Editing a nanobody against an actinomycete reductase-domain protein

The target is a pyrroline-5-carboxylate reductase catalytic N-terminal domain-containing protein from Actinomycetes: MTTLGLIGSGHIGSQLARVAAASGYDVILSNSRGPESLHGLVHEIGERATAGTTQDAATADLVVVTIPLAAVPDLPADLLDGRVVIDTTNYYPQRDGDIAELDTEELTTSQFVQRHFAGAHVVKAFNHIYARDITADASPAGSPGRRALIVASDDAQAKARVAAFIDSIGFEPYDMGDLADSWRIQRDTPAYGPRLTTEQLTEKLAAAKRYRDM

The starting binder is a 124-residue nanobody: QVQLQESGGGLVQPGGSLRLSCAASGFTLSDSEMSWVRQAPGEGREWVSDIMRREGYTFYADSVKGRFTIARDNVKNTLYLLMDSLKSDDTAVYYCARRLYGGLDDSDDAFDHWGQGTQVTVSS

The target site combines loop residues, including Tyr92, Asn127 to Tyr130 and much of Asp188 to Pro194, with helical residues such as His11, Gln94, Arg95, Ala131 and Arg132. It offers aromatic and nonpolar surfaces alongside charged groups. Numbering is sequential along each chain and follows no antibody scheme.

Every structure and every effect on binding here is computed, not measured. Each design is compared with the parent sequence, meaning the best one so far.

Q: Binder Leu104, in CDR3, rests against target His128, Ile129, Tyr130, Tyr192 and Gly193, with a backbone hydrogen bond to Ala131. For binding, is Leu104Met an improvement or a regression?

A: A predicted regression, so leucine stays. The design has no reliable pose, so contacts cannot explain the loss. Flexible methionine may be harder to hold in place in this parent.

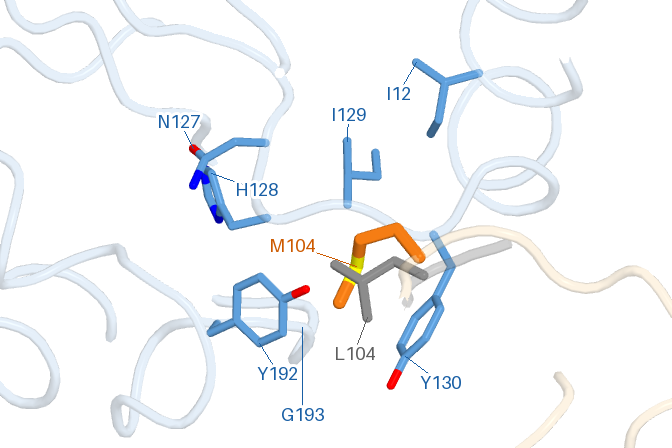
Leu104Met is shown with the old side chain gray, the new one orange, and target residues including His128, Tyr130 and Tyr192 blue. In every panel, a dashed line is a polar contact in that particular model; the text counts only contacts that most of the models share.

Q: Binder Glu55, in CDR2, grazes target Pro190, while binder Leu104 lies against target Tyr130 and Tyr192. Is Glu55Tyr with Leu104Arg worth making?

A: Probably not; binding is predicted to fall sharply, and the binder's placement is uncertain. Burying arginine's charge could be costly, but the two replacements cannot be judged separately.

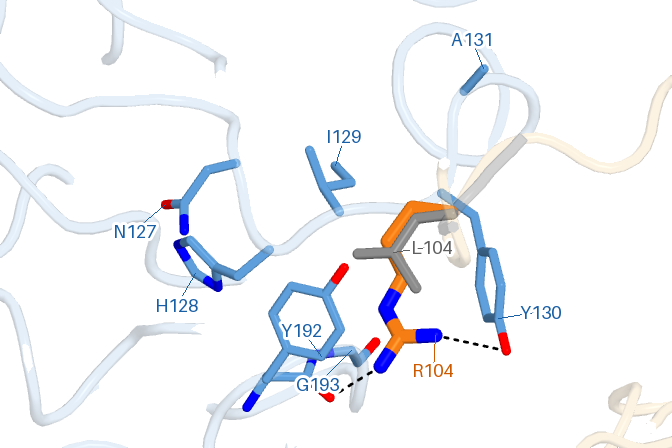
Leu104Arg is shown with target residues Asn127 to Ala131, Tyr192 and Gly193.

Q: Binder Leu100, in CDR3, only brushes target Gln94. Claim: the Leu100Ala design and the parent sequence bind about equally. True or false?

A: False; the design is predicted to bind better and becomes the parent sequence. Ala100 still only brushes target Gln94. Binder Glu33 gains a salt bridge to target Arg187, and binder Tyr101 loses its packing against target Gln94. Trimming a little-used side chain may let the loop settle differently.

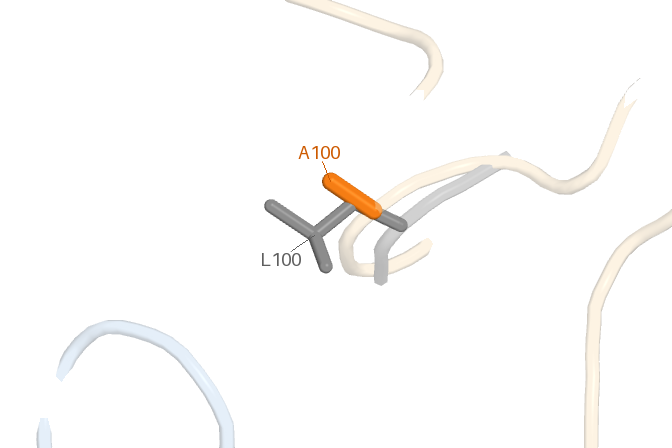
Leu100Ala is shown with no target residue near enough to draw.

Q: Binder Tyr101, in CDR3, lies against target Tyr92 and Arg95 and has a backbone hydrogen bond to Arg187. Binder Leu104 meets target Tyr130 and Tyr192. Does Tyr101Met with Leu104Val leave binding better or worse?

A: Much worse, by prediction, with no dependable pose. Losing a ring and shortening a nonpolar side chain could both reduce packing, though the share of each is unknown.

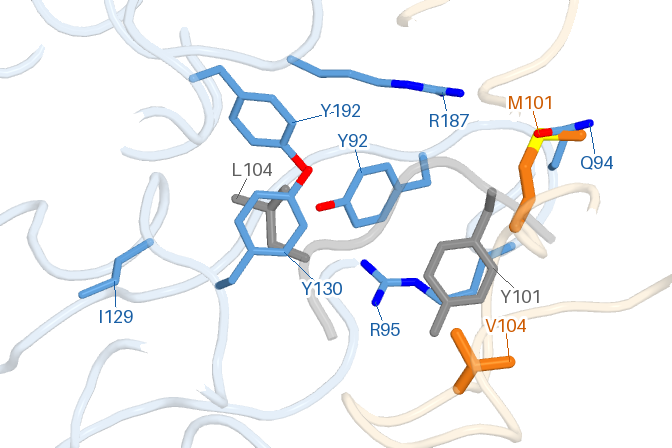
Tyr101Met and Leu104Val are laid onto the earlier design's pose near target Tyr92, Arg95, Tyr130 and Tyr192.

Q: Binder Gly103, in CDR3, makes glancing contact with target Tyr92 and Tyr192. Is Gly103Tyr an improvement or a regression over the parent sequence?

A: A large regression in predicted binding, and no trustworthy pose emerges. There may be too little room for a ring, or the loop may need glycine's backbone freedom.

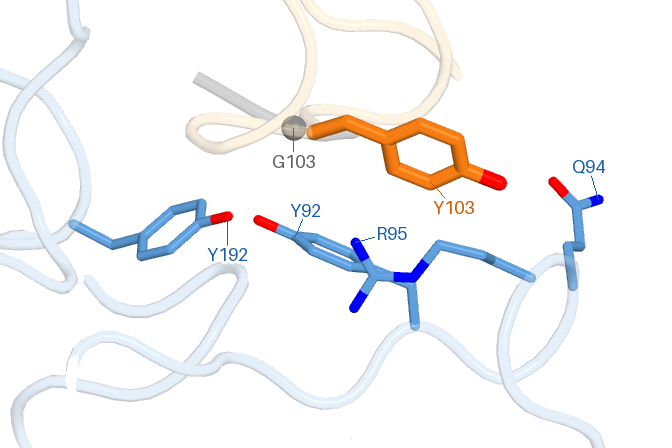
Gly103Tyr is shown with target Tyr92, Gln94, Arg95 and Tyr192.

Q: Binder Glu33, in CDR1, forms a salt bridge with target Arg187 but sits near the like charge of Asp188. Binder Leu104 occupies the patch around target Tyr130 and Tyr192. Is Glu33Trp with Leu104Met worth making?

A: Probably, yes. A gain in binding is predicted, and both replacements enter the parent sequence. Trp33 lies against target Tyr192, Met104 keeps leucine's contacts, and binder Met52 now reaches target Asp188 and Thr189. Binder Trp47 loses its packing with target Arg132, and binder Tyr101 its hydrogen bond to target Arg187.

Since Leu104Met alone fares worse, trading charge repulsion for aromatic packing at position 33 is a plausible cause. However, the parents differ and Glu33Trp is never tested alone, so the gain belongs to the pair.

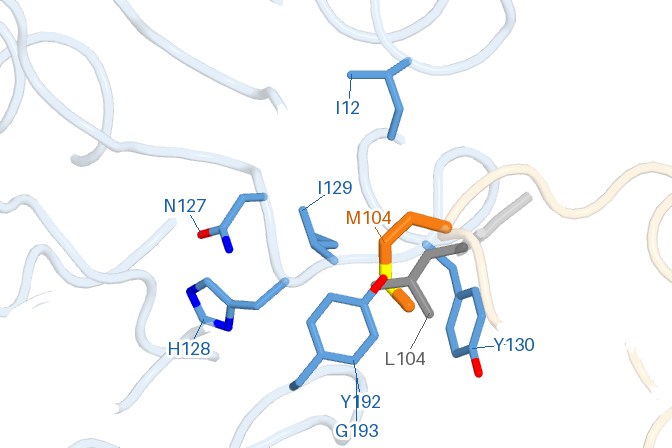
Leu104Met is shown among target residues including Ile12, Ile129, Tyr130 and Tyr192.

Q: Binder Gly102 makes a backbone hydrogen bond to target Tyr192, and binder Gly103 skims target Tyr92, Tyr130 and Tyr192. Claim: Gly102Asp with Gly103Tyr leaves binding about the same. True or false?

A: False; computed binding is far weaker, and the pose is unresolved. Gly103Tyr is damaging alone in an earlier parent, so this says little about Asp102.

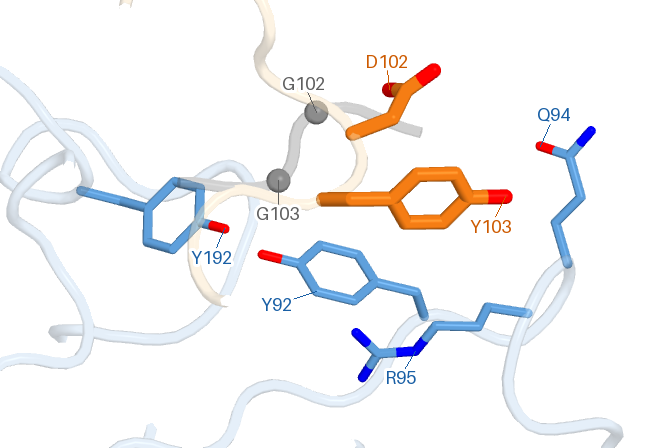
Gly102Asp and Gly103Tyr are shown with target Tyr92, Gln94, Arg95 and Tyr192.

Q: In the parent sequence carrying Trp33 and Met104, binder Gly103 lightly touches target Tyr92, Tyr130 and Tyr192. Does Gly103Tyr alone leave binding better or worse?

A: Far worse in the prediction, again without a reliable pose. The changes at positions 33 and 104 apparently do not help the loop accommodate tyrosine.

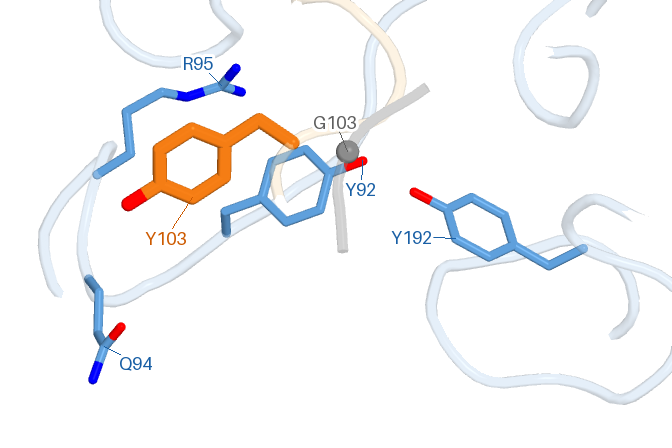
Gly103Tyr appears beside target Tyr92, Gln94, Arg95 and Tyr192.

Q: Binder Met104 contacts target His128 to Tyr130, Tyr192 and Gly193, and its backbone bonds to that of Ala131. Is Met104Ile an improvement or a regression?

A: Neither; predicted binding is on par, and Met104 stays. Isoleucine keeps most of the packing but loses target Gly193 and the Ala131 bond, while binder Gly102 loses its bond to target Tyr192. A nonpolar side chain of similar size seems sufficient here.

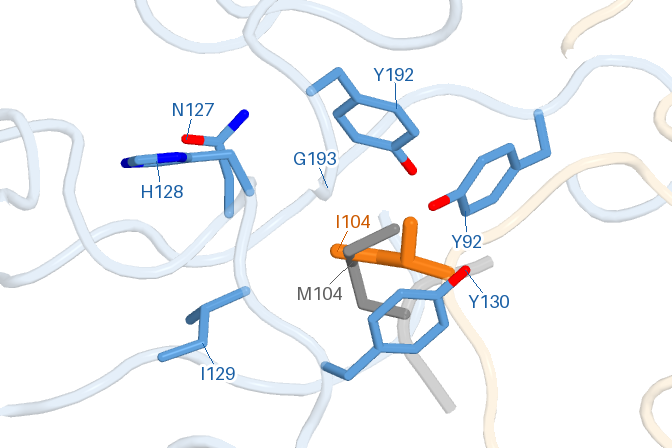
Met104Ile is shown with target residues including His128, Ile129, Tyr130 and Tyr192.

Q: Binder Ser30, in CDR1, has no consistent target contact, and binder Gly103 grazes target Tyr92, Tyr130 and Tyr192. Is Ser30Gly with Gly103Tyr worth making?

A: Probably not; binding is expected to drop steeply, and no clear pose results. Gly103Tyr could account for the whole loss, leaving the effect of Ser30Gly unknown.

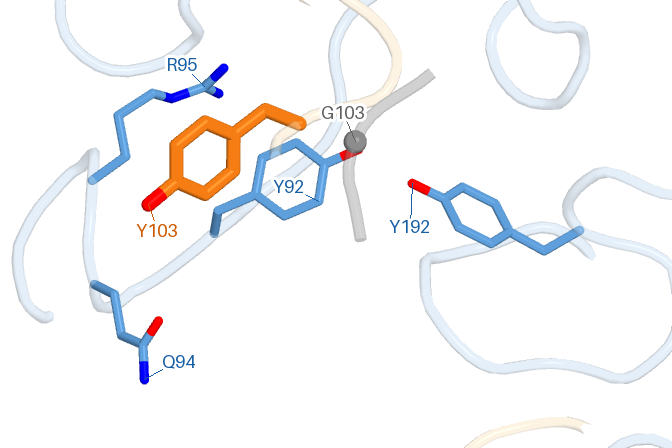
Gly103Tyr is drawn with target Tyr92, Gln94, Arg95 and Tyr192.

Q: Binder Met104 nestles against target Ile129, Tyr130, Tyr192 and their neighbors. Claim: the Met104Gln design and the parent sequence bind about equally. True or false?

A: False; the design is predicted to bind far worse and cannot be placed with confidence. Glutamine is close to methionine in size, which suggests that its polar amide is the problem. Burying an amide without hydrogen-bond partners is costly.

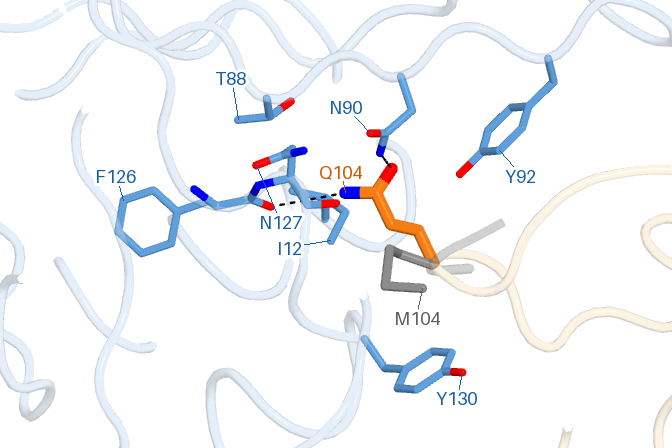
Met104Gln is shown with target residues including Asn90, Tyr92, Phe126 and Tyr130.

Q: Binder Tyr101 rests against target Tyr92, Gln94 and Arg95. Does Tyr101Lys leave binding better or worse than in the parent sequence?

A: Much worse, as modelled, with the pose in doubt. Lysine lacks the flat ring and would bring positive charge near target Arg95, either of which may hurt.

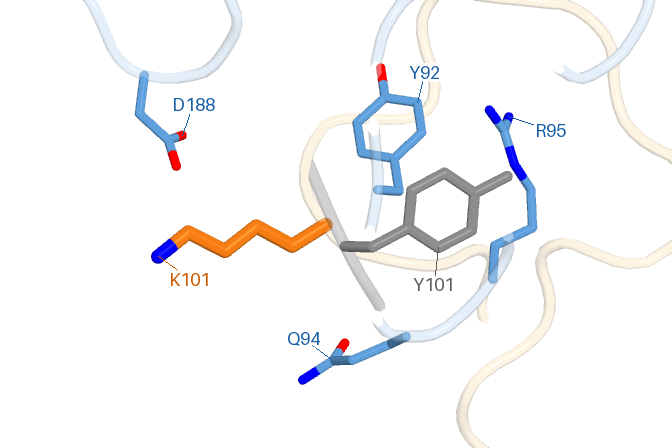
Tyr101Lys is shown with target Tyr92, Gln94, Arg95 and Asp188.

Q: Binder Gly103 sits just within reach of target Tyr92, Tyr130 and Tyr192. Is Gly103Ile an improvement or a regression?

A: A predicted regression. Ile103 packs against target Tyr92, and binder Trp47 regains target Arg132. However, binder Met52 loses target Thr189, and binder Glu55 loses its packing and salt bridge with target Lys209. Bulk here may shift the binder at the expense of CDR2.

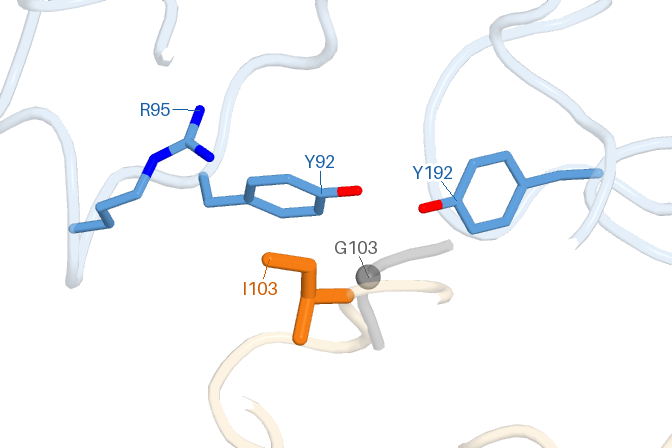
Gly103Ile is shown with target Tyr92, Arg95 and Tyr192.

Q: Binder Arg99, in CDR3, lies near the like charge of target Arg132. Is Arg99Trp worth making?

A: Probably not; a large fall in binding is predicted, with no dependable pose. The contacts do not explain this, since removing repulsion should help. Arginine may support the loop's shape, or tryptophan may not fit.

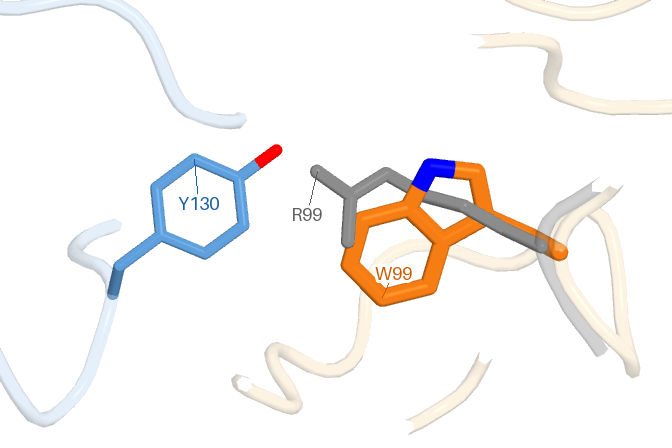
Arg99Trp is laid onto the earlier design's pose beside target Tyr130.

Q: Binder Glu55 now touches target Lys209 and Met214, forming a salt bridge with the lysine. Claim: Glu55Leu leaves binding about the same. True or false?

A: False; predicted binding improves, and Leu55 joins the parent sequence. It settles against target Thr189 and Pro190. Binder Trp47 regains target Arg132, while binder Met52 and Tyr57 lose target Thr189. The proline ring and threonine methyl group probably suit leucine well enough to outweigh the lost salt bridge.

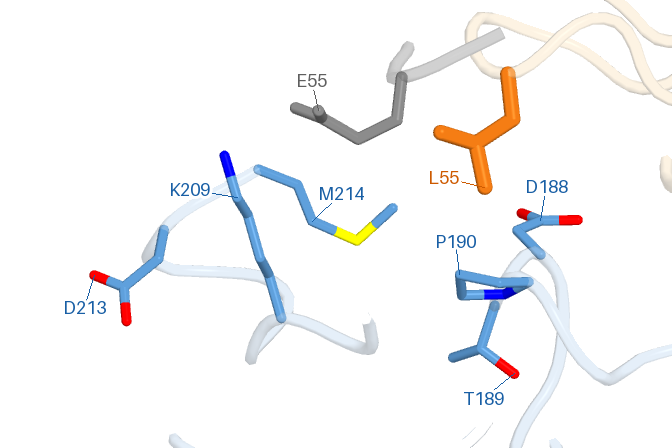
Glu55Leu is shown with target residues including Thr189, Pro190, Lys209 and Met214.

Q: Binder Met104 lies among the rings of target His128, Tyr130 and Tyr192. Does Met104Tyr leave binding better or worse?

A: Far worse, by computation, and the placement is unreliable. Despite the aromatic neighbors, tyrosine is probably too large and rigid for this space.

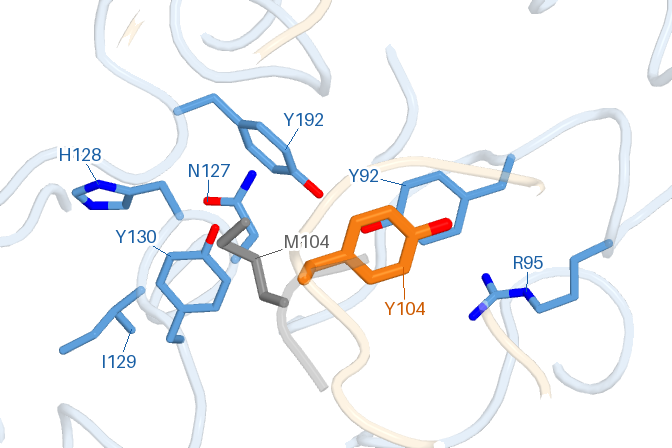
Met104Tyr is laid onto the earlier design's pose near target Tyr92, His128, Tyr130 and Tyr192.

Q: Binder Leu55 rests on target Thr189 and Pro190. Is Leu55Asp an improvement or a regression over the parent sequence?

A: A large predicted regression, with no convincing pose. Aspartate likely gives up nonpolar packing and may be repelled by target Asp188, consistent with leucine also outperforming glutamate.

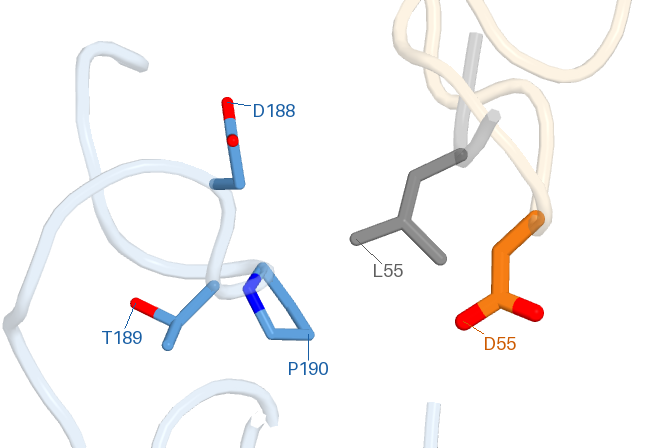
Leu55Asp is shown with target Asp188, Thr189 and Pro190.

Q: Binder Asp105, in CDR3, lies against target His11. Is Asp105Thr worth making?

A: Probably not; binding is predicted to fall a long way. Thr105 still meets target His11. Target Arg195 gains a salt bridge with binder Asp62 but also nears the like charge of binder Lys65. These contacts do not explain so large a loss, though aspartate's negative charge may matter near the histidine.

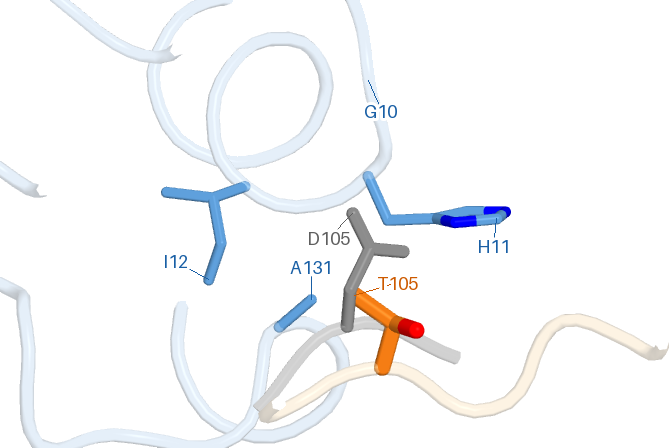
Asp105Thr is shown with target Gly10, His11, Ile12 and Ala131.

The best design overall carries Glu33Trp, Glu55Leu, Leu100Ala and Leu104Met. It is predicted to bind far better than the start, and its interface is modelled with confidence.

Its sequence is: QVQLQESGGGLVQPGGSLRLSCAASGFTLSDSWMSWVRQAPGEGREWVSDIMRRLGYTFYADSVKGRFTIARDNVKNTLYLLMDSLKSDDTAVYYCARRAYGGMDDSDDAFDHWGQGTQVTVSS

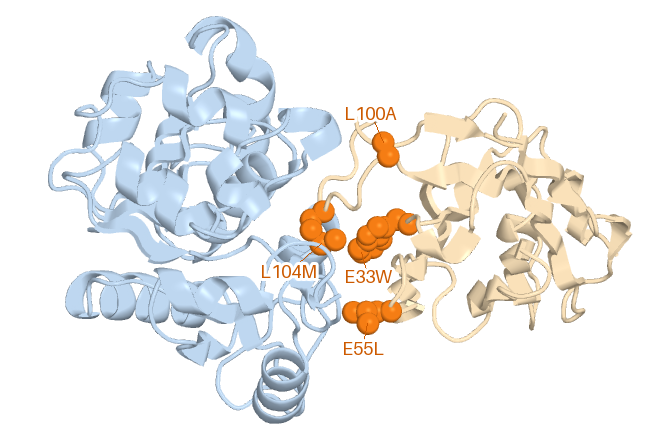
The whole final complex is shown with the target pale blue, the binder pale orange and the side chains that differ from the start as orange spheres.

Against this target, the predictions favor a medium-sized nonpolar side chain at binder position 104, facing target His128 to Tyr130 and Tyr192. Leucine beats methionine in the starting sequence, and isoleucine matches methionine later. Nearby, they favor tyrosine at 101 against target Tyr92 and Arg95, glycine at 103, aspartate at 105 beside target His11, and alanine over leucine at 100. Outside CDR3, they favor nonpolar leucine at 55 against target Thr189 and Pro190. Tryptophan at 33, tested only alongside Met104, meets target Tyr192 and hydrogen-bonds to Asp188.

Several binder residues that are never varied also carry the modelled interface. Arg53 and Asp106 form salt bridges with target Asp188 and Arg132, respectively. Binder Asp50 hydrogen-bonds to target Tyr130, and the rings of binder Tyr57 and Phe59 cover the surface around target Pro194.

The predictions argue against glutamine or tyrosine at binder position 104, bulk at 103, an acid at 55, lysine at 101, tryptophan at 99 and threonine at 105.